Scientist: The target is a quinol monooxygenase from Tsukamurella, with the sequence MTVLVSAVVKPTAEGRAAVREAIATALPLVRQEPGCISYDAAENESEFFFIEQWASPEALKAHSSSPAFTAMVQAIGELLQEPLQVRTGLAL

The starting design is an 87-residue minibinder: SESERRRAIIEERLREALRRAKEERLSQDEISRLLVEALKELAEEDPEVSRYLIRALMVSRLLPDDITAVVAVLGPDGDFYQFNLTV

The predicted pose of the binder on its target:
């Protein structure tokens, strides 16, 4: 069952460039993870956001402990105004 | 080490909260709040727990019999620790 995910990243002003770099580094790595259908990020004037599709709940679960995801969280964790906001759901 | 022991205590408290949430059939949002509350309660028992700051929290009830949670915290040592929990 396909899983849709959205996530919002609100960087500090000082951390925005570093967050952009960390996300850019993660994108090609996460896209290679088993079950990743698509993994996209965008930036607007205030925040970054992700739009993701995963082939199954099991694939998303594996992603949540993957080296690429873990490294990204490590890189950005001190550069956020608030904790990462993530929503998940089964595709209709 | 003392830090490793404390993180193990944090992990078990979070897992206990997830077991309760499963029994009570809580929503993803309710589970997220319960996990935050569990750490606050533990910090009342052990103030050093308050030095672990939640920086990412993901809760999923997409698997038939599982609640999955990922809790990433910034520790007092400046390192991140990730708890991957399934109940």
């Amino acid at each position: 069952m396909t899983v849709l995910v959205s996530a919002v990243v609100k960087p500090t002003a000082e951390g925005r460039a570093a967050v952009r770099e960390a996300i850019a580094t993660a994108l090609p790595l996460v896209r290679q993870e088993p079950g990743c259908i698509s993994y996209d990020a965008a930036e607007n004037e205030s925040e970054f956001f992700f739009i993701e599709q995963w082939a199954s709940p099991e694939a998303l679960k594996a992603h949540s402990s993957s080296p690429a995801f873990t490294a990204m969280v490590q890189a950005i964790g001190e550069l956020l105004q608030e904790p990462l906001q993530v929503r998940t759901g089964l595709a209709l | 080490s003392e830090s490793e022991r404390r993180r193990a205590i944090i992990e078990e408290r979070l897992r206990e909260a997830l077991r309760r949430a499963k029994e009570e059939r809580l929503s993803q949002d309710e589970i997220s709040r319960l996990l935050v509350e569990a750490l606050k309660e533990l910090a009342e028992e052990d103030p050093e727990v308050s030095r672990y700051l939640i920086r990412a929290l993901m809760v999923s009830r997409l698997l038939p019999d599982d609640i999955t949670a990922v809790v990433a915290v910034l520790g007092p040592d400046g390192d991140f620790y990730q708890f991957n929990l399934t109940v």

How does it sit?

Colleague: Nothing here is measured; structures and outcomes alike are computed predictions. The binder's first strand runs alongside the target, with binder R55 hydrogen-bonding backbone to backbone with target L84. Binder A56 and M58 rest on target L84 and V86, respectively. Binder loop residue L62 nestles among target V3, P57, G89 and L90, while binder F80 lies against target Q74, G77 and E78.

Scientist: Is the binder predicted to attach better after V59T+L62K+L74A?

Colleague: No, far less well, and no reliable pose emerges. Binder V59 only grazes target T88, but L62K puts a charge at a largely nonpolar site, and L74A shortens a side chain resting on target E78. Either could hurt.

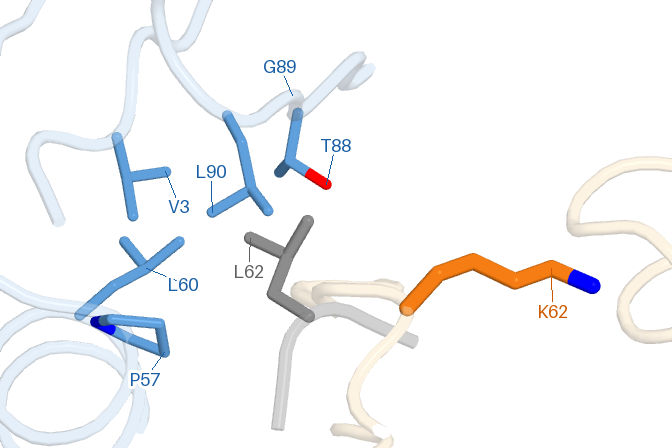
L62K laid onto the earlier pose near target V3, P57 and L90, with the old side chain gray, the new one orange and target residues blue. Dashes in these pictures mark polar contacts in a single prediction; the discussion ignores those that don't recur across predictions.

Scientist: Predicted gain, loss or no change from R55Y?

Colleague: Loss, with the pose left uncertain. In the parent sequence, the best so far, binder R55 also hydrogen-bonds to the backbone of target G77. A stiff aromatic ring may fit poorly there.

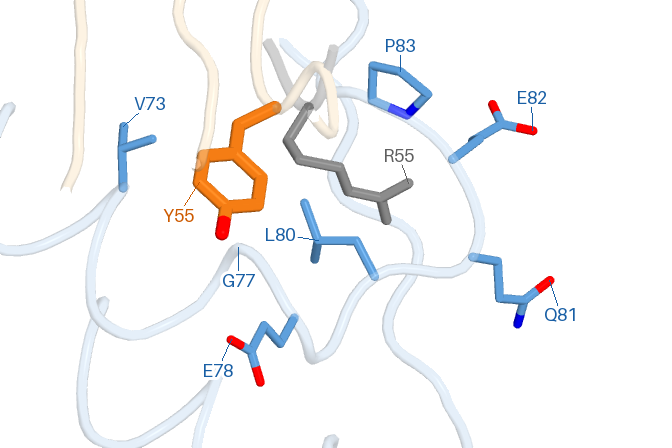
R55Y near target G77, E78 and P83.

Scientist: Is Q28S+V70Y+F80N predicted to improve on the parent sequence?

Colleague: No, it is a step backward, without a dependable pose. Binder Q28 and V70 merely brush target T88 and S64, respectively. Removing binder F80's broad ring is a plausible cause, though the mutations are not separated.

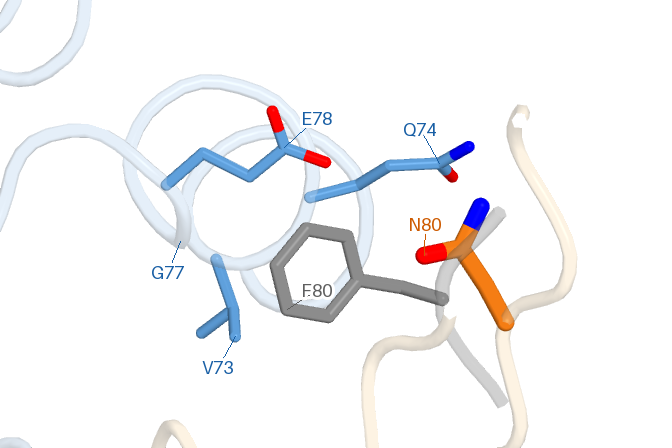
F80N near target Q74, G77 and E78.

Scientist: Evaluate T68D: better, worse or equivalent as a predicted binder?

Colleague: Better, so it enters the parent sequence. Binder T68 hardly reaches target K61, whereas aspartate packs against it and forms a salt bridge. Binder N84 also gains a hydrogen bond to target S64's backbone. The charge pairing probably outweighs the packing lost by binder F80 and T86.

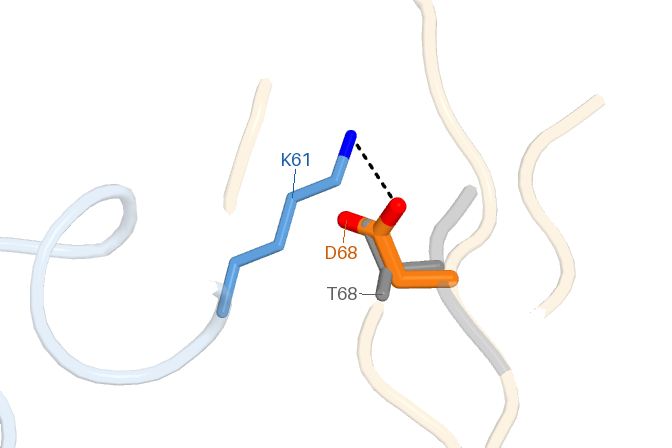
T68D beside target K61.

Scientist: Is the expected effect of A56E+S60D+Q82H on affinity positive, negative or null?

Colleague: Strongly negative, and the binder has no clear placement. A56E brings a charge to hydrophobic target L84, and S60D adds another near target T88. Q82H replaces a glutamine that hydrogen-bonds to target S64 and T70. Any of these might be responsible.

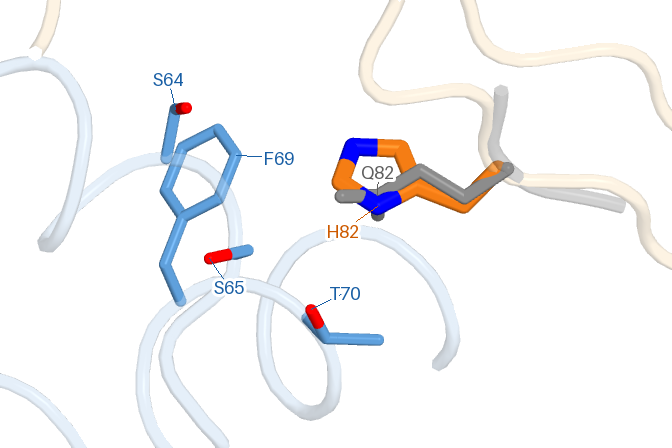
Q82H laid onto the earlier pose near target S64, F69 and T70.

Scientist: What is your best estimate for S32N+L39I+L74Q: does it strengthen, weaken or preserve binding?

Colleague: It strengthens binding, by this prediction, and all three are kept. Binder N32 hydrogen-bonds to target Q85, where serine had no steady contact. Binder Q74 retains leucine's packing on target E78 and adds a hydrogen bond, while position 39 stays off the interface. Binder Q28 and L57 gain hydrogen bonds to the target backbone, though R55 and N84 lose such bonds. The amides seem suited to their polar neighbours, but neither is isolated.

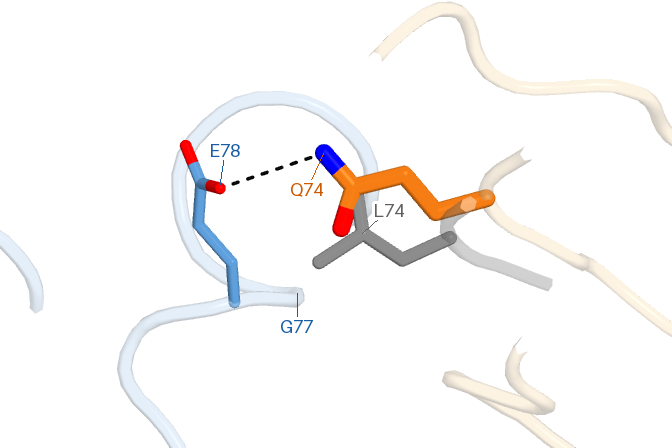
L74Q near target G77 and E78.

Scientist: Should the binder attach better with V59L+A72V?

Colleague: No, it is predicted to attach far less well. Binder L59 gains packing and a backbone hydrogen bond at target T88, while position 72 loses its faint touch on target V73. Binder N32 and Q74 lose hydrogen bonds to target Q85 and E78, respectively. The added bulk may shift the interface.

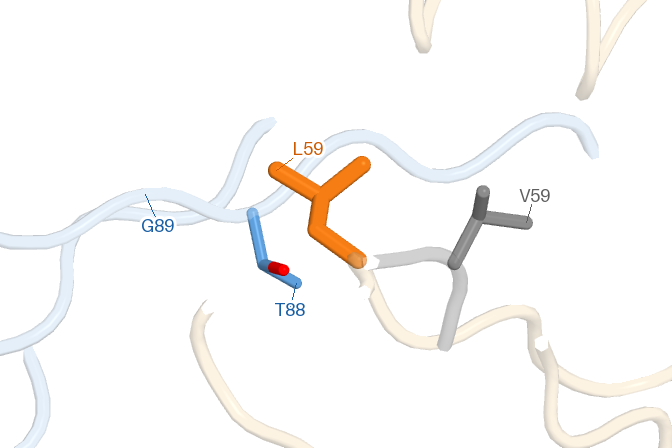
V59L near target T88 and G89, with the old binder laid onto the new pose.

Scientist: Gain, loss or no change from I54V+R55T+G75S?

Colleague: A predicted gain, giving a new parent sequence. Binder V54 still rests on target P83. Binder T55 keeps the backbone pairing and its contact with target G77 but leaves E78, which binder S75 just brushes. Binder M58 reaches target T88, binder F80 reaches target T70, and binder Q74 swaps its hydrogen bond from target E78 to target Q74's backbone. Smaller, strand-friendly side chains may seat the strand better, though the credit is shared.

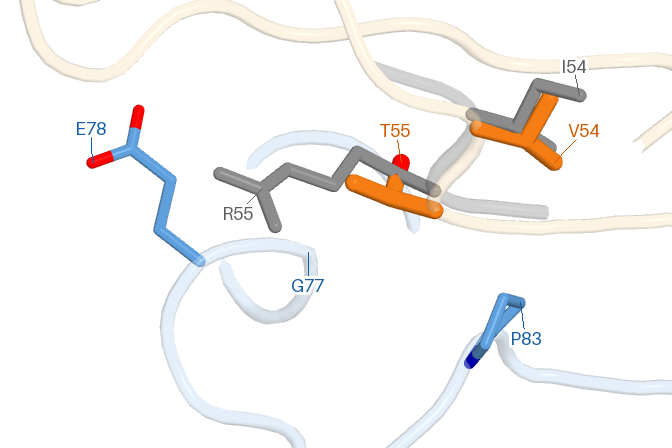
R55T+I54V near target G77, E78 and P83.

Scientist: Is F80V expected to be an improvement?

Colleague: No, a large step backward. Binder F80 spans T70, V73 and Q74 on a target helix, and valine reaches only Q74. Binder L57 also loses its backbone pairing with target V86, suggesting that the ring helps hold the neighbouring strand in place.

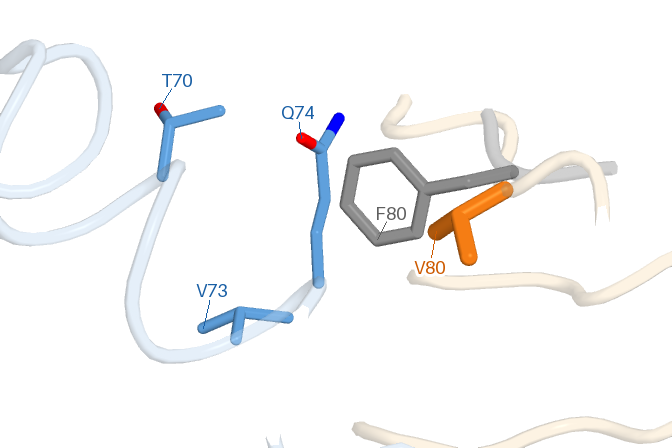
F80V near target T70, V73 and Q74.

Scientist: How do you rate V59Q+S60Y+Q74R: better, worse or equivalent?

Colleague: A much worse binder, as modelled. Binder R74 gains a salt bridge to target E78, binder Y60 packs against target L60 and T88, and position 59 remains marginal. But binder N32 leaves target Q85, and binder L57 loses its backbone bond to target L84. The new contacts apparently cannot make up for that.

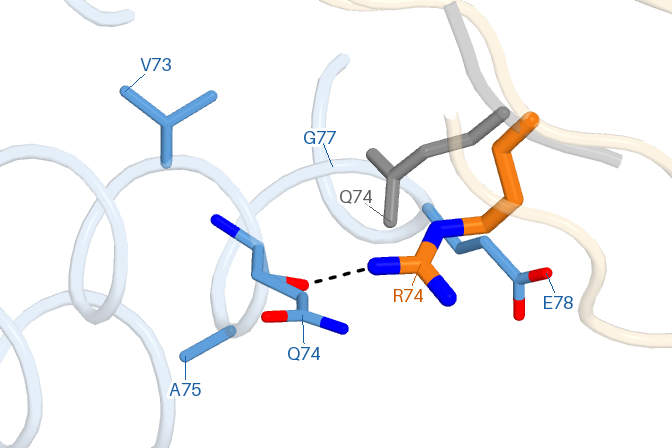
Q74R near target Q74, G77 and E78.

Scientist: Does Q28E+A56Q+L62M have a positive, negative or null effect on predicted affinity?

Colleague: Very negative, with no trustworthy pose. Q28E removes the side-chain hydrogen-bond donor facing target T88, A56Q puts a larger polar group against target L84, and L62M trades branched leucine for a flexible chain. Their effects cannot be untangled.

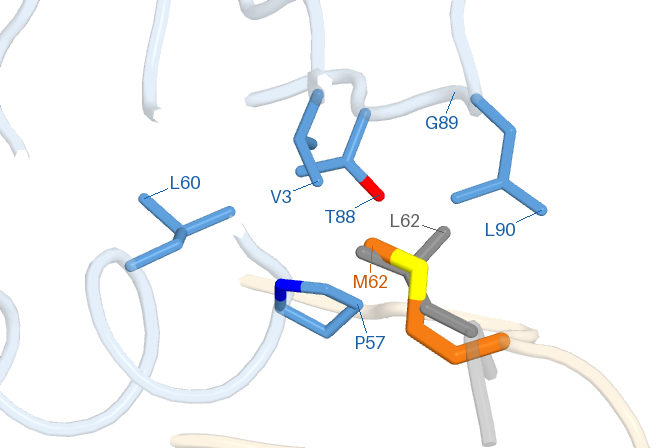
L62M near target V3, P57 and L90.

Scientist: Would you estimate that T55W+L57I strengthens, weakens or preserves binding?

Colleague: It greatly weakens predicted binding. Binder W55 spreads over target Q74, G77 and E78, but binder I57 lacks leucine's packing on target Q85 and backbone bond to target V86. As with tyrosine, a ring at 55 may be awkward, although isoleucine could also be the cause.

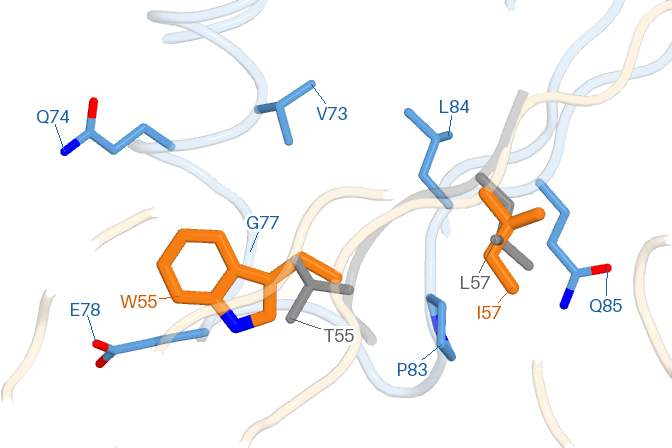
T55W+L57I near target G77, E78, L84 and Q85.

Scientist: Does the binder attach better after V54L+S75P+F80Y?

Colleague: No, less well in the prediction. Binder L54 and Y80 keep their predecessors' contacts, while P75 loses a faint one with target E78. Binder L57 and Q74 lose hydrogen bonds to the target backbone. Proline lacks a backbone NH and may distort its strand, so tyrosine need not be at fault.

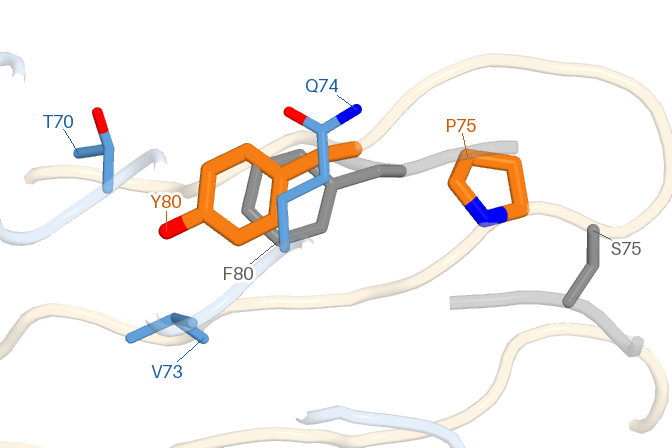
F80Y+S75P near target T70, V73 and Q74.

Scientist: And L62A+Q74M+F80K: gain, loss or no change?

Colleague: A large predicted loss. Binder A62 still touches target V3 and P57 but no longer G89 or L90. Binder M74 loses glutamine's hydrogen bond. Binder K80 forms a salt bridge with target E78 but gives up the ring's packing, probably a poor trade.

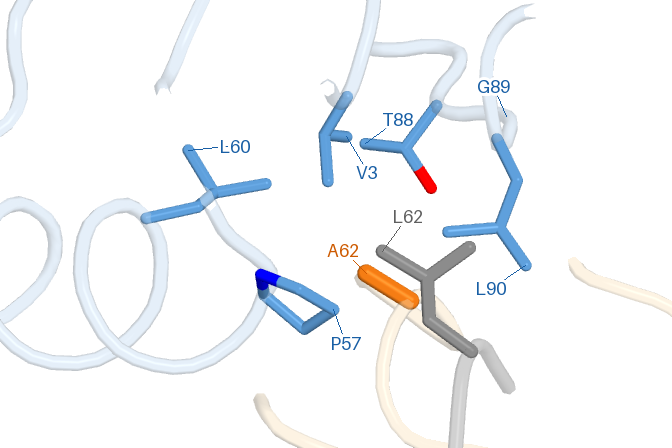
L62A near target V3, P57, G89 and L90.

Scientist: Is Q74H+Q82R predicted to improve on the parent sequence?

Colleague: No, it falls far behind. Binder H74 keeps the hydrogen bond to target Q74's backbone. Binder R82 still bonds to target T70 but loses target S64 and F69, and binder N84 also loses its bond to that serine's backbone. Arginine may be too long for this polar cluster, though it is not tested alone.

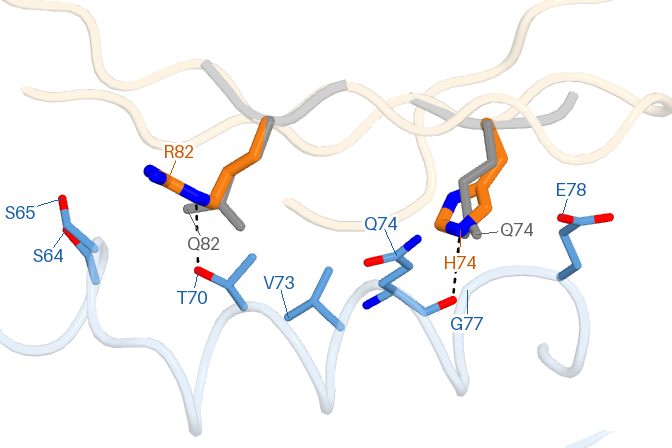
Q74H+Q82R near target S64, T70, Q74 and E78.

Scientist: Evaluate V54F+L57W+S75K: better, worse or equivalent?

Colleague: Far worse, by the prediction. Binder F54 loses target P83, K75 has no steady contact, and W57 only skims target L84, losing the backbone pairing with L84 and V86. Bulky rings may keep the strands apart.

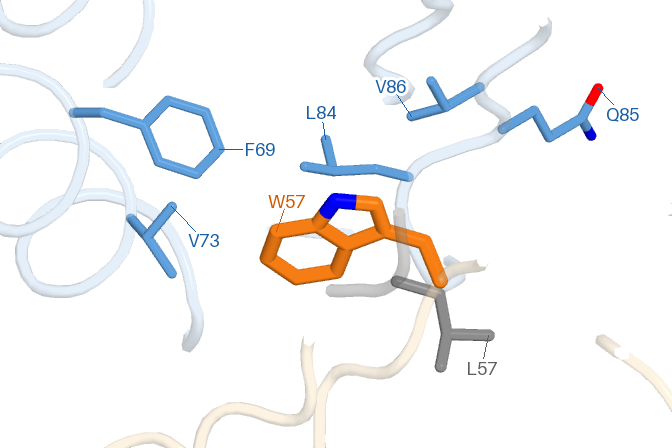
L57W near target L84, Q85 and V86.

Scientist: Is the computed effect of V36I+L53R on affinity positive, negative or null?

Colleague: Positive, and both are kept. Neither binder position had a steady contact before. Now I36 packs against target P83, R53 forms a salt bridge with target E78, and binder V70 settles on target F69. Both mutations plausibly extend the interface without disturbing its centre.

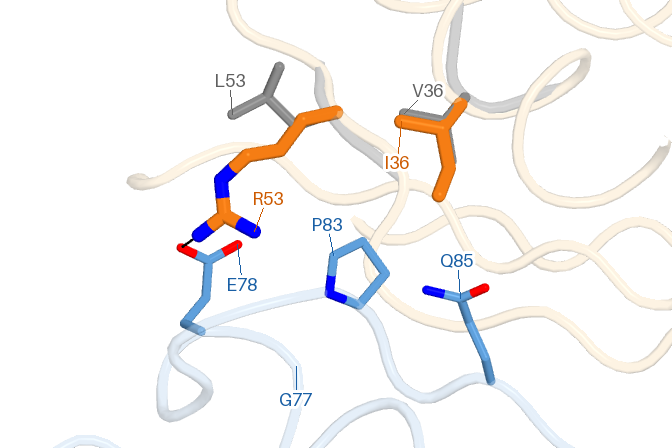
L53R+V36I near target E78 and P83.

Scientist: Which design is best overall?

Colleague: That variant, which is predicted to bind far better than the start. It carries S32N+V36I+L39I+L53R+I54V+R55T+T68D+L74Q+G75S, giving SESERRRAIIEERLREALRRAKEERLSQDEINRLLIEAIKELAEEDPEVSRYRVTALMVSRLLPDDIDAVVAVQSPDGDFYQFNLTV

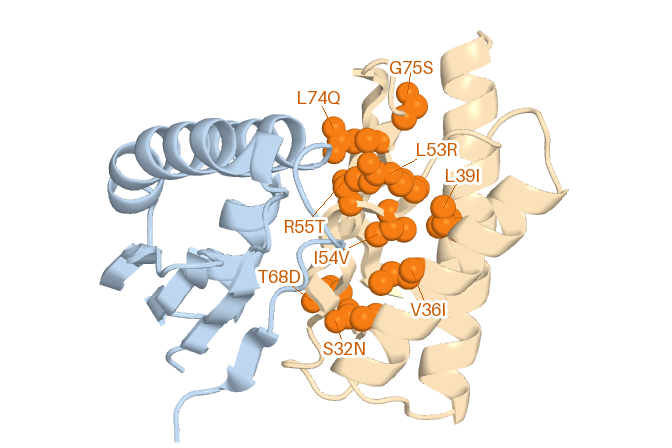
The final complex, with the target pale blue, the binder pale orange and side chains that differ from the start as orange spheres.

Scientist: What does this target want from a binder?

Colleague: The predictions favor a strand whose backbone pairs with target L84 and V86, through binder T55 and L57, with modest side chains at 54 to 56. Around it they favor hydrophobic packing: binder M58 on target V86 and T88, binder L62 among target V3, P57 and L90, and binder F80 on the helix at target T70 and V73.

Polar partners complete the interface. Binder D68 pairs with target K61, the one gain isolated to a single mutation, and binder R53 with target E78. Binder amides at 28, 32 and 74 hydrogen-bond to target T88, Q85 and Q74, respectively, and those at 82 and 84 to target S64.

The predictions disfavor shrinking binder F80 or placing a ring at 55. On the weaker evidence of combined mutations, they also disfavor replacing binder L62, L57 or Q82, putting polar groups at 56, and adding bulk along the pairing strand. A new salt bridge appears useful only when the existing packing and backbone bonds survive.